Residue replacements in a minibinder against a plant cupin domain

The target is an (S)-ureidoglycine aminohydrolase cupin domain-containing protein from Petrosaviidae.

Target sequence: MASPMVATPVQLRTSTGRLSFSSSSPPSAAPRRRFAAVRASAEAMATEKLGIRVERNPPESRLSELGVRQWPKWGCEKSKFPWTYSAKETCYLLQGKVKVYPEGHGEEFVEIAAGDLVVFPKGMSCTWDVAEAVDKHYNFE

Starting binder sequence: QLEQKLKEAQQKVKEAEASGKFSKFALKMVKKMERLLEQALENGNDFEFEIIYSNFKTFVGYYERQQ

The two are predicted to dock like this:
Amino acid sequence: MASPMVATPVQLRTSTGRLSFSSSSPPSAAPRRRFAAVRASAEAMATEKLGIRVERNPPESRLSELGVRQWPKWGCEKSKFPWTYSAKETCYLLQGKVKVYPEGHGEEFVEIAAGDLVVFPKGMSCTWDVAEAVDKHYNFE
Amino acid sequence: QLEQKLKEAQQKVKEAEASGKFSKFALKMVKKMERLLEQALENGNDFEFEIIYSNFKTFVGYYERQQ
Repeated sequence: MASPMVATPVQLRTSTGRLSFSSSSPPSAAPRRRFAAVRASAEAMATEKLGIRVERNPPESRLSELGVRQWPKWGCEKSKFPWTYSAKETCYLLQGKVKVYPEGHGEEFVEIAAGDLVVFPKGMSCTWDVAEAVDKHYNFE
Repeated sequence: QLEQKLKEAQQKVKEAEASGKFSKFALKMVKKMERLLEQALENGNDFEFEIIYSNFKTFVGYYERQQ
């Protein structure tokens, strides 16, 4: 005679994300639309200038979705130097203030700063003019 | 191929140190890039190696032309 044993306790956790099994087939009613709206709002804050996409102060959920904090880090002091993107680079600035001058655009620039999630296109050459020391996560694609 | 490119980068760093054309900042940067190339090669990350190597060449060329 088998006893009725139900062992499906909800595991409590100190952070989000532990409900993946119970949400594998979530109700169609609500949470997905909220996630879509959040992503759309964050992307609506993004601008693109001179081929460089800048998303200012994205929410932590956006960073976690991309895995930003697991990316390698790089930094430098105040400086001015050339750079070439032989692959698409996405980076997130923890510290810094930089004017990026893409080659072929004269004195036009894109300014990036702490809190920015930035995408540099493959094939771009530029000059970085670093006004405040940089500390960033980066990923190549 | 990547090993040869690493040897070329290492030689360029030695030349940069000897040349007097590179500022303290520039020397720090080329040495950092060379360490990253070594790491990428050791990790078998050829994609990252090629990206860093391309940037290394651009950076070194810029300072070599600063006569």

All structures and binding effects described here are computed predictions, not laboratory measurements.

Round 1 applies L36Q+E48Y+N55Q to the starting binder, whose placement is too uncertain to assign contacts. Computed binding goes up, and this design becomes the current lead. On binder helix 3, Y48 hydrogen-bonds to target N139 and rests on F140, while Q55 lies against target W83 and T84. Q36, on helix 2, grazes target W74 and Y138. A tyrosine plausibly suits this aromatic strand better than a glutamate, but the three replacements share the credit.

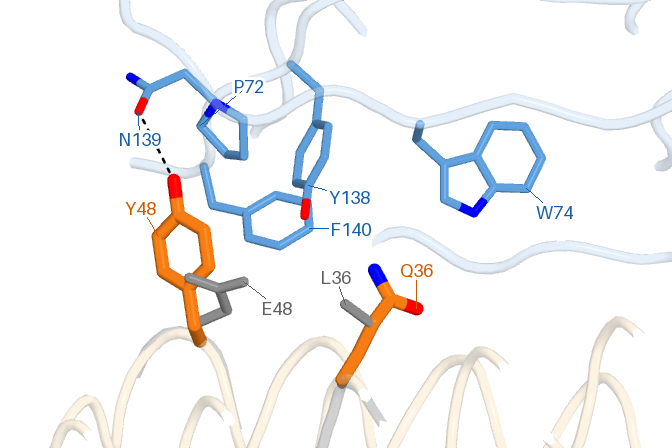
E48Y and L36Q near target W74, Y138, N139 and F140, with old side chains gray, new ones orange and target residues blue. Here and below, any dashes link polar atoms that lie close in one sampled model; the text goes by what most predictions agree on, which may be fewer bonds.

Round 2 tries A26F+E38Q+I52Y. Binder A26 and E38 have no stable target contact, and I52 skims target F140. The result is a far better predicted binder and is carried forward. Y52 hydrogen-bonds to target Y138 and packs against Y138 and F140, while F26 and Q38 stay off the interface. The larger ring at 52 is the likeliest contributor, though it is not tested alone.

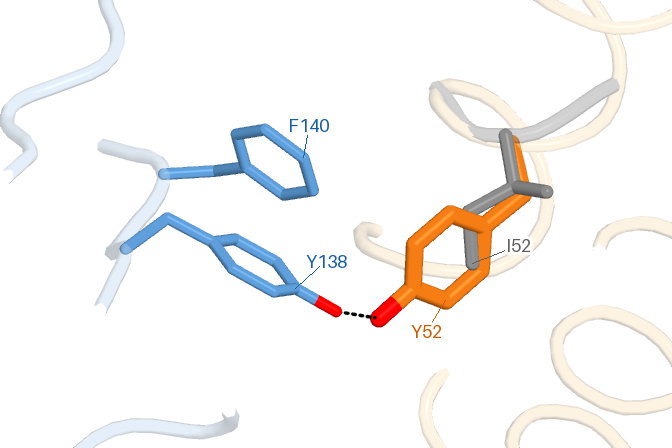
I52Y beside target Y138 and F140.

Round 3 makes Q55N+T58D+F59I along helix 3, where Q55 touches target W83, T58 meets target T84, and F59 covers target F81 and W83. Computed binding goes down sharply, so the current lead stays. The binder shifts: N55 keeps its partner, D58 nearly loses its own, I59 trades target F81 for P82, and binder M29 leaves target W74. Losing the ring or adding an acid could each be responsible.

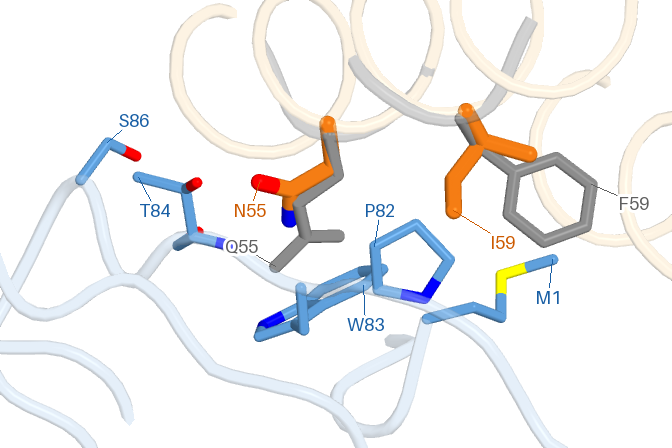
F59I and Q55N near target P82, W83 and T84, with the old binder overlaid on the new pose.

Round 4 tests M33Q+Y62F+Y63Q. Binder M33 sits against target W83, and both tyrosines against target P82. Predicted affinity is about unchanged, and the set is not kept. F62 retains its contact, Q33 only brushes its partner, and Q63 disengages. Binder T58 picks up target P82 and W83, which may offset the losses.

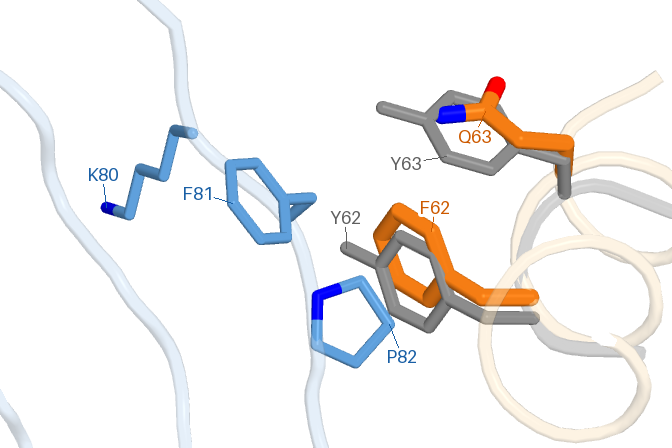
Y62F and Y63Q with target K80, F81 and P82.

Round 5 introduces F25D on helix 2, where the ring lies across target E77, S79 and F81. This is expected to reduce affinity and is dropped. D25 finds no lasting partner, and binder K28 loses its salt bridge to target E77. Lost ring packing is the probable cause, perhaps compounded by repulsion between the acids.

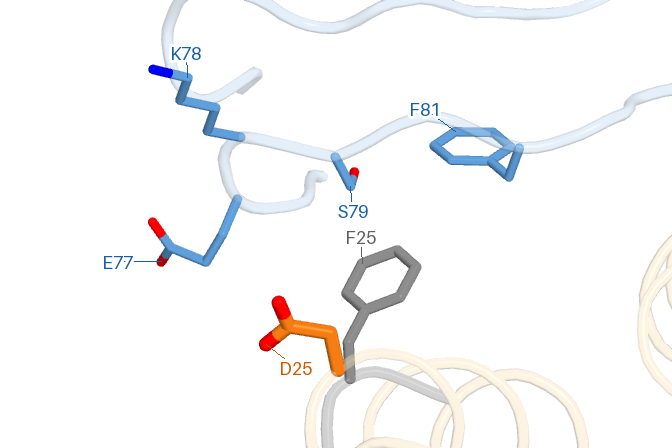
F25D near target E77, S79 and F81.

Round 6 combines F25Y+Q55R+F59L, replacing both binder rings that touch target F81 and the glutamine on target W83. The design is a much poorer predicted binder and is discarded. R55 packs against target W83 and F140, hydrogen-bonds to the T84 backbone and forms a salt bridge with E89. However, Y25 merely grazes target E77, L59 touches only target P82, and binder M29 leaves target W74. The new polar contacts apparently cannot repay the lost aromatic packing.

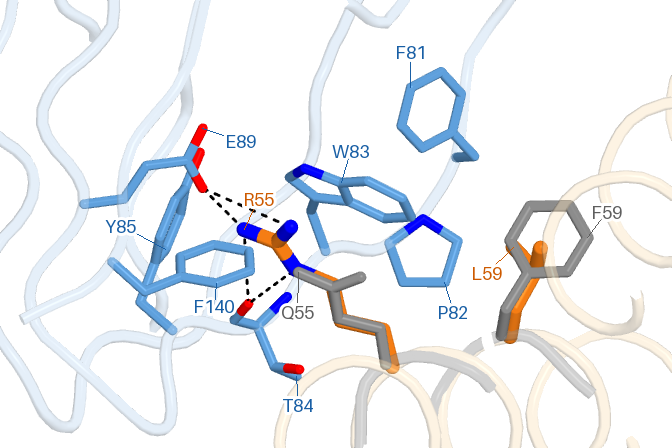
Q55R and F59L among target F81, P82, W83, T84, E89 and F140.

Round 7 makes Q55M alone, at the position facing target W83. Computed binding holds level, and glutamine stays. M55 reaches target S86 and F140 as well as W83, so extra nonpolar contact here seems to add little.

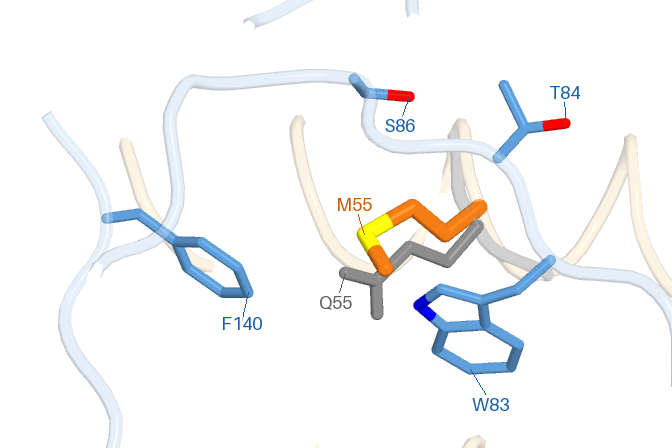
Q55M near target W83, S86 and F140, with the old binder overlaid on the new pose.

Round 8 tries T58K, where threonine rests on target T84. The replacement is expected to enhance affinity and joins the current lead. In an adjusted pose, K58 keeps that contact and hydrogen-bonds to target S86. Binder Q55 now also lies against target S86 and bonds to its backbone. Lysine's length probably lets it pack along the strand while its tip reaches the adjoining loop.

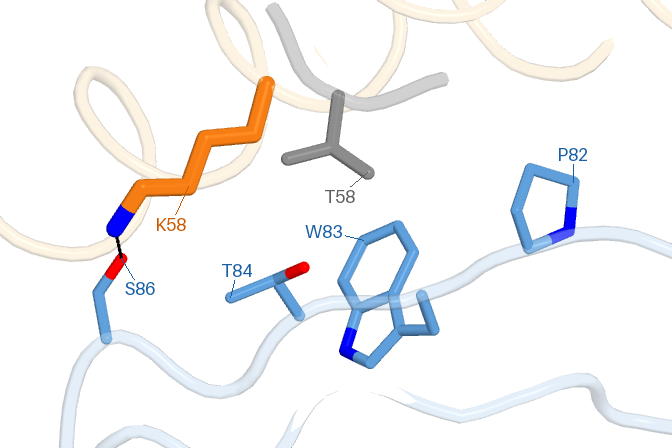
T58K with target W83, T84 and S86.

Round 9 applies K32L+Y48L+Y63W. Binder K32 hydrogen-bonds to the target G75 backbone, Y48 bonds to target N139 and the F140 backbone, and Y63 touches target P82. Computed binding drops steeply, and the set is rejected. L32, L48 and W63 settle on target W74, F140 and P82, respectively. The binder moves, losing the Q36 bond and Y52 packing at target Y138, and F47 packing at target F140. The leucines' inability to form side-chain hydrogen bonds is a likely factor.

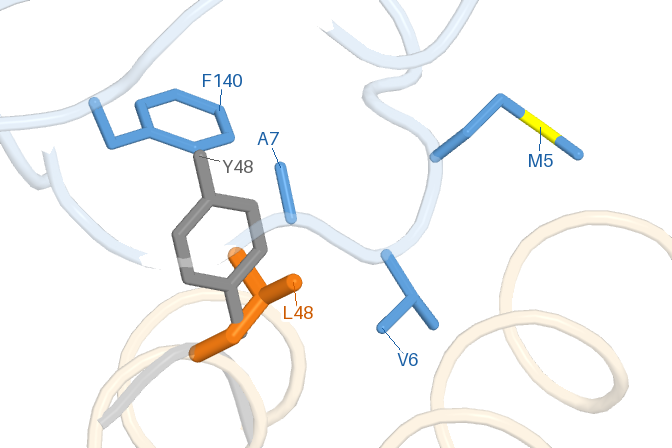
Y48L beside target F140, with the old binder overlaid on the new pose.

Round 10 tests K32M+Q36M+K58Q, whose old side chains hydrogen-bond to target G75, Y138 and S86, respectively. This gives a far poorer predicted binder, which is set aside. All three bonds vanish as both methionines lean on target W74 and Q58 bonds to the target T84 backbone. In the altered pose, binder F25 and M29 leave target F81, and S54 loses its bond to target S86. The polar contacts may jointly hold the helices in position.

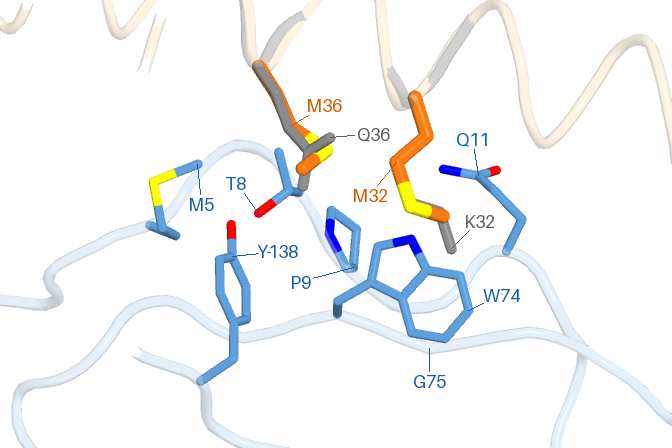
K32M and Q36M near target W74, G75 and Y138, with the old binder overlaid on the new pose.

Round 11 makes F47A+Q55S+F59R. Binder F47 lies on target F140 and E141, Q55 on target W83 and S86, and F59 on target F81 and W83. The combination is expected to reduce affinity greatly and is not kept. No reliable pose remains, so new contacts cannot be read. Putting a charge against the aromatic patch is a plausible cause.

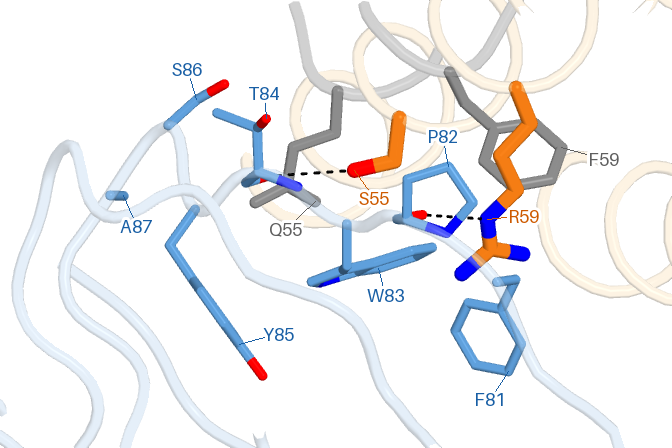
Q55S and F59R with target F81, W83 and S86.

Round 12 isolates F47A, removing the ring from target F140 and E141. Computed binding is essentially the same, and the current lead stands. The pose moves and A47 makes no persistent contact. This ring seems dispensable, which points to positions 55 and 59 for the previous loss.

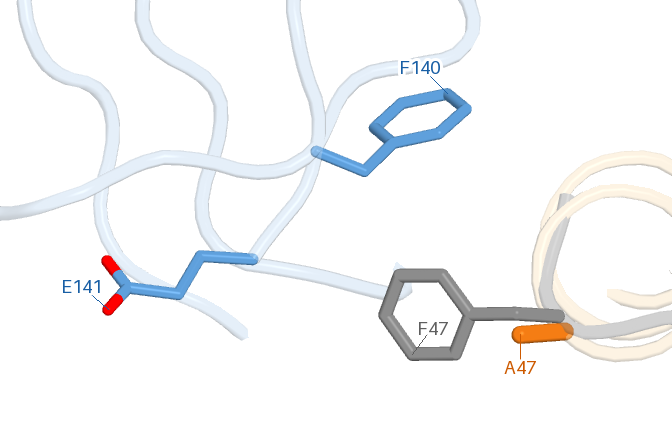
F47A beside target F140 and E141.

Round 13 tries F25N, where the ring now contacts target S79 and F81. The variant is a poorer predicted binder and is dropped. N25 disengages as the binder shifts, although F59 gains target P82. Since a neutral residue suffers as aspartate does, the missing ring explains both results better than charge.

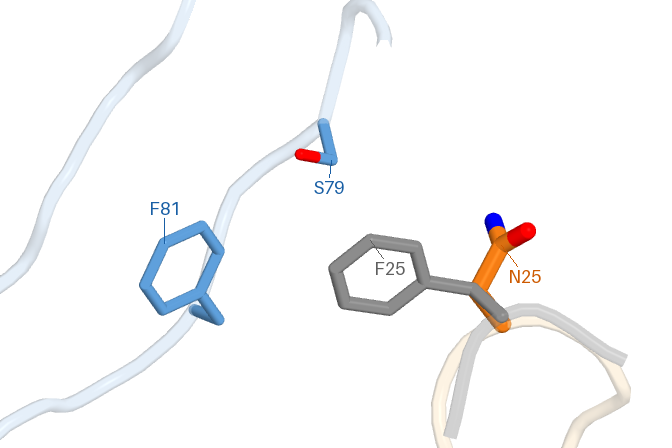
F25N near target S79 and F81.

Round 14 makes Y48F, deleting the hydroxyl that bonds to target N139 and the F140 backbone. Computed binding goes down heavily, so tyrosine stays. F48 still rests on target F140, but both bonds are gone, the pose changes and binder Q55 loses target S86. The hydroxyl likely anchors helix 3, which also fits the outcome with leucine in round 9.

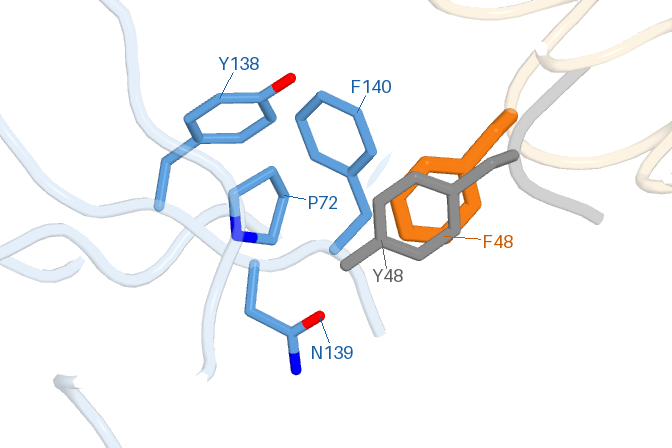
Y48F with target Y138, N139 and F140.

Round 15 tests F47Y, adding a hydroxyl to the ring on target F140 and E141. Expected affinity hardly changes, and the replacement is not adopted. Y47 keeps both contacts in a shifted pose and bonds to the target E141 backbone. A bond at the chain's very end may be too exposed to matter.

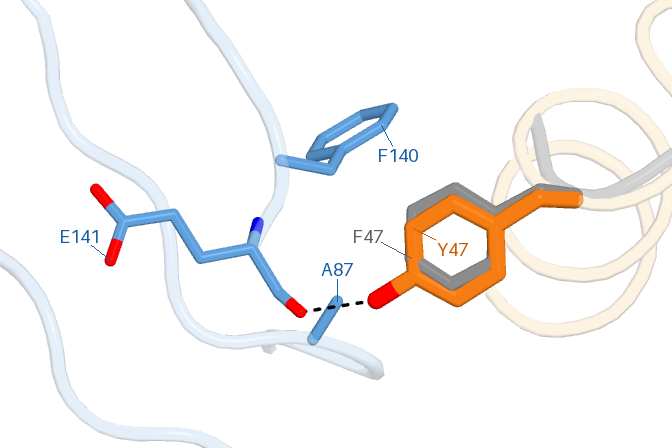
F47Y near target A87, F140 and E141.

Round 16 combines F22Y+K32Q+S54A. Binder loop residue F22 has no regular partner, K32 bonds to the target G75 backbone, and S54 bonds to target S86. The design is a comparable predicted binder, leaving the current lead in place. The pose adjusts, with Y22 still free, Q32 against target W74 and A54 just brushing target S86. Neither lost bond appears essential, so position 32 is a weaker suspect in rounds 9 and 10.

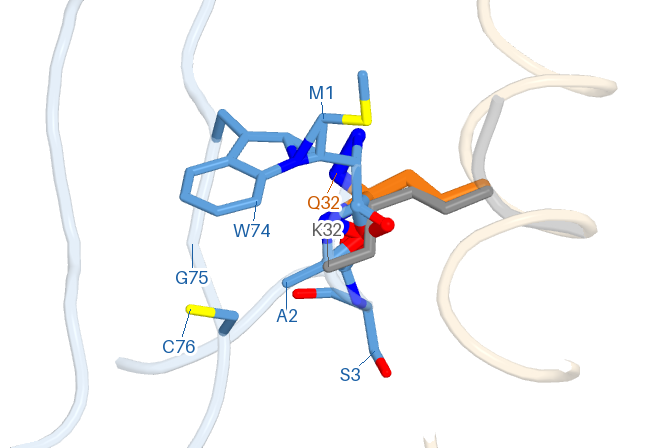
K32Q beside target W74, G75 and C76.

Round 17 applies Q1N+E17V+F47R. Of these binder residues, only F47 engages the target, at F140 and E141. Computed binding stays about level, and the set is not kept. R47 bonds to the backbone of both target residues and lies along E141, while N1 and V17 remain uninvolved. Position 47 seems to accept very different chemistry.

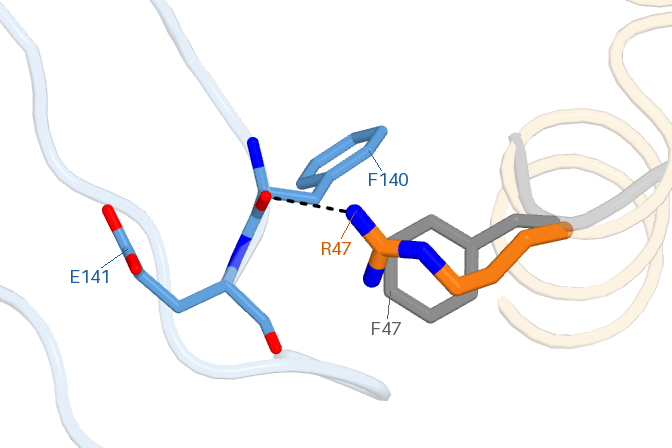
F47R with target F140 and E141.

The best design is the lead from round 8, which carries A26F+L36Q+E38Q+E48Y+I52Y+N55Q+T58K. It is a far better predicted binder than the start and has a confidently modelled interface.

Final binder sequence: QLEQKLKEAQQKVKEAEASGKFSKFFLKMVKKMERQLQQALENGNDFYFEIYYSQFKKFVGYYERQQ

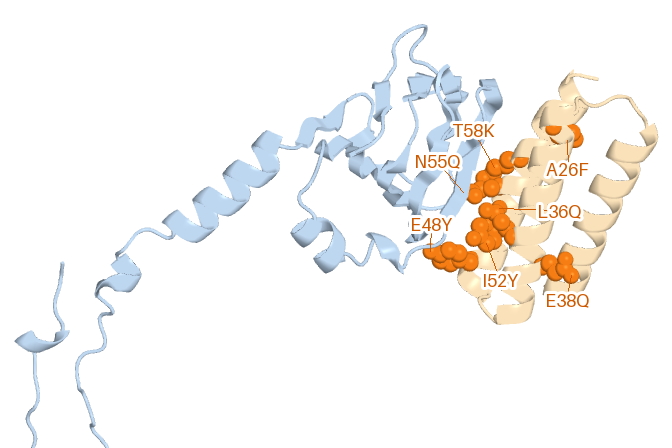
The final complex, with the target pale blue, the binder pale orange and side chains that differ from the start as orange spheres.

The predictions favor a binder that covers the target's aromatic strand residues with helices 2 and 3 and secures them with a few hydrogen bonds. Against target Y138 to F140, they favor tyrosines at binder positions 48 and 52, with direct evidence for the Y48 hydroxyl. Against target F81, they favor phenylalanine at 25 and probably at 59, which also covers W83 but is only ever changed alongside 55. Binder M29 adds packing on target W74 and F81. Near target T84 and S86, a long lysine at 58 is preferred to threonine. Binder Q55 and Q36 supply bonds to target S86 and Y138, though their individual value is less certain.

Binder position 47 is permissive, and 32, 33, 54, 62 and 63 each tolerate a replacement within a group. The changes to avoid for predicted affinity are small polar residues at 25, loss of the hydroxyl at 48, replacing F59 and Q55 together, and giving up the bonds from 32, 36 and 58 at once.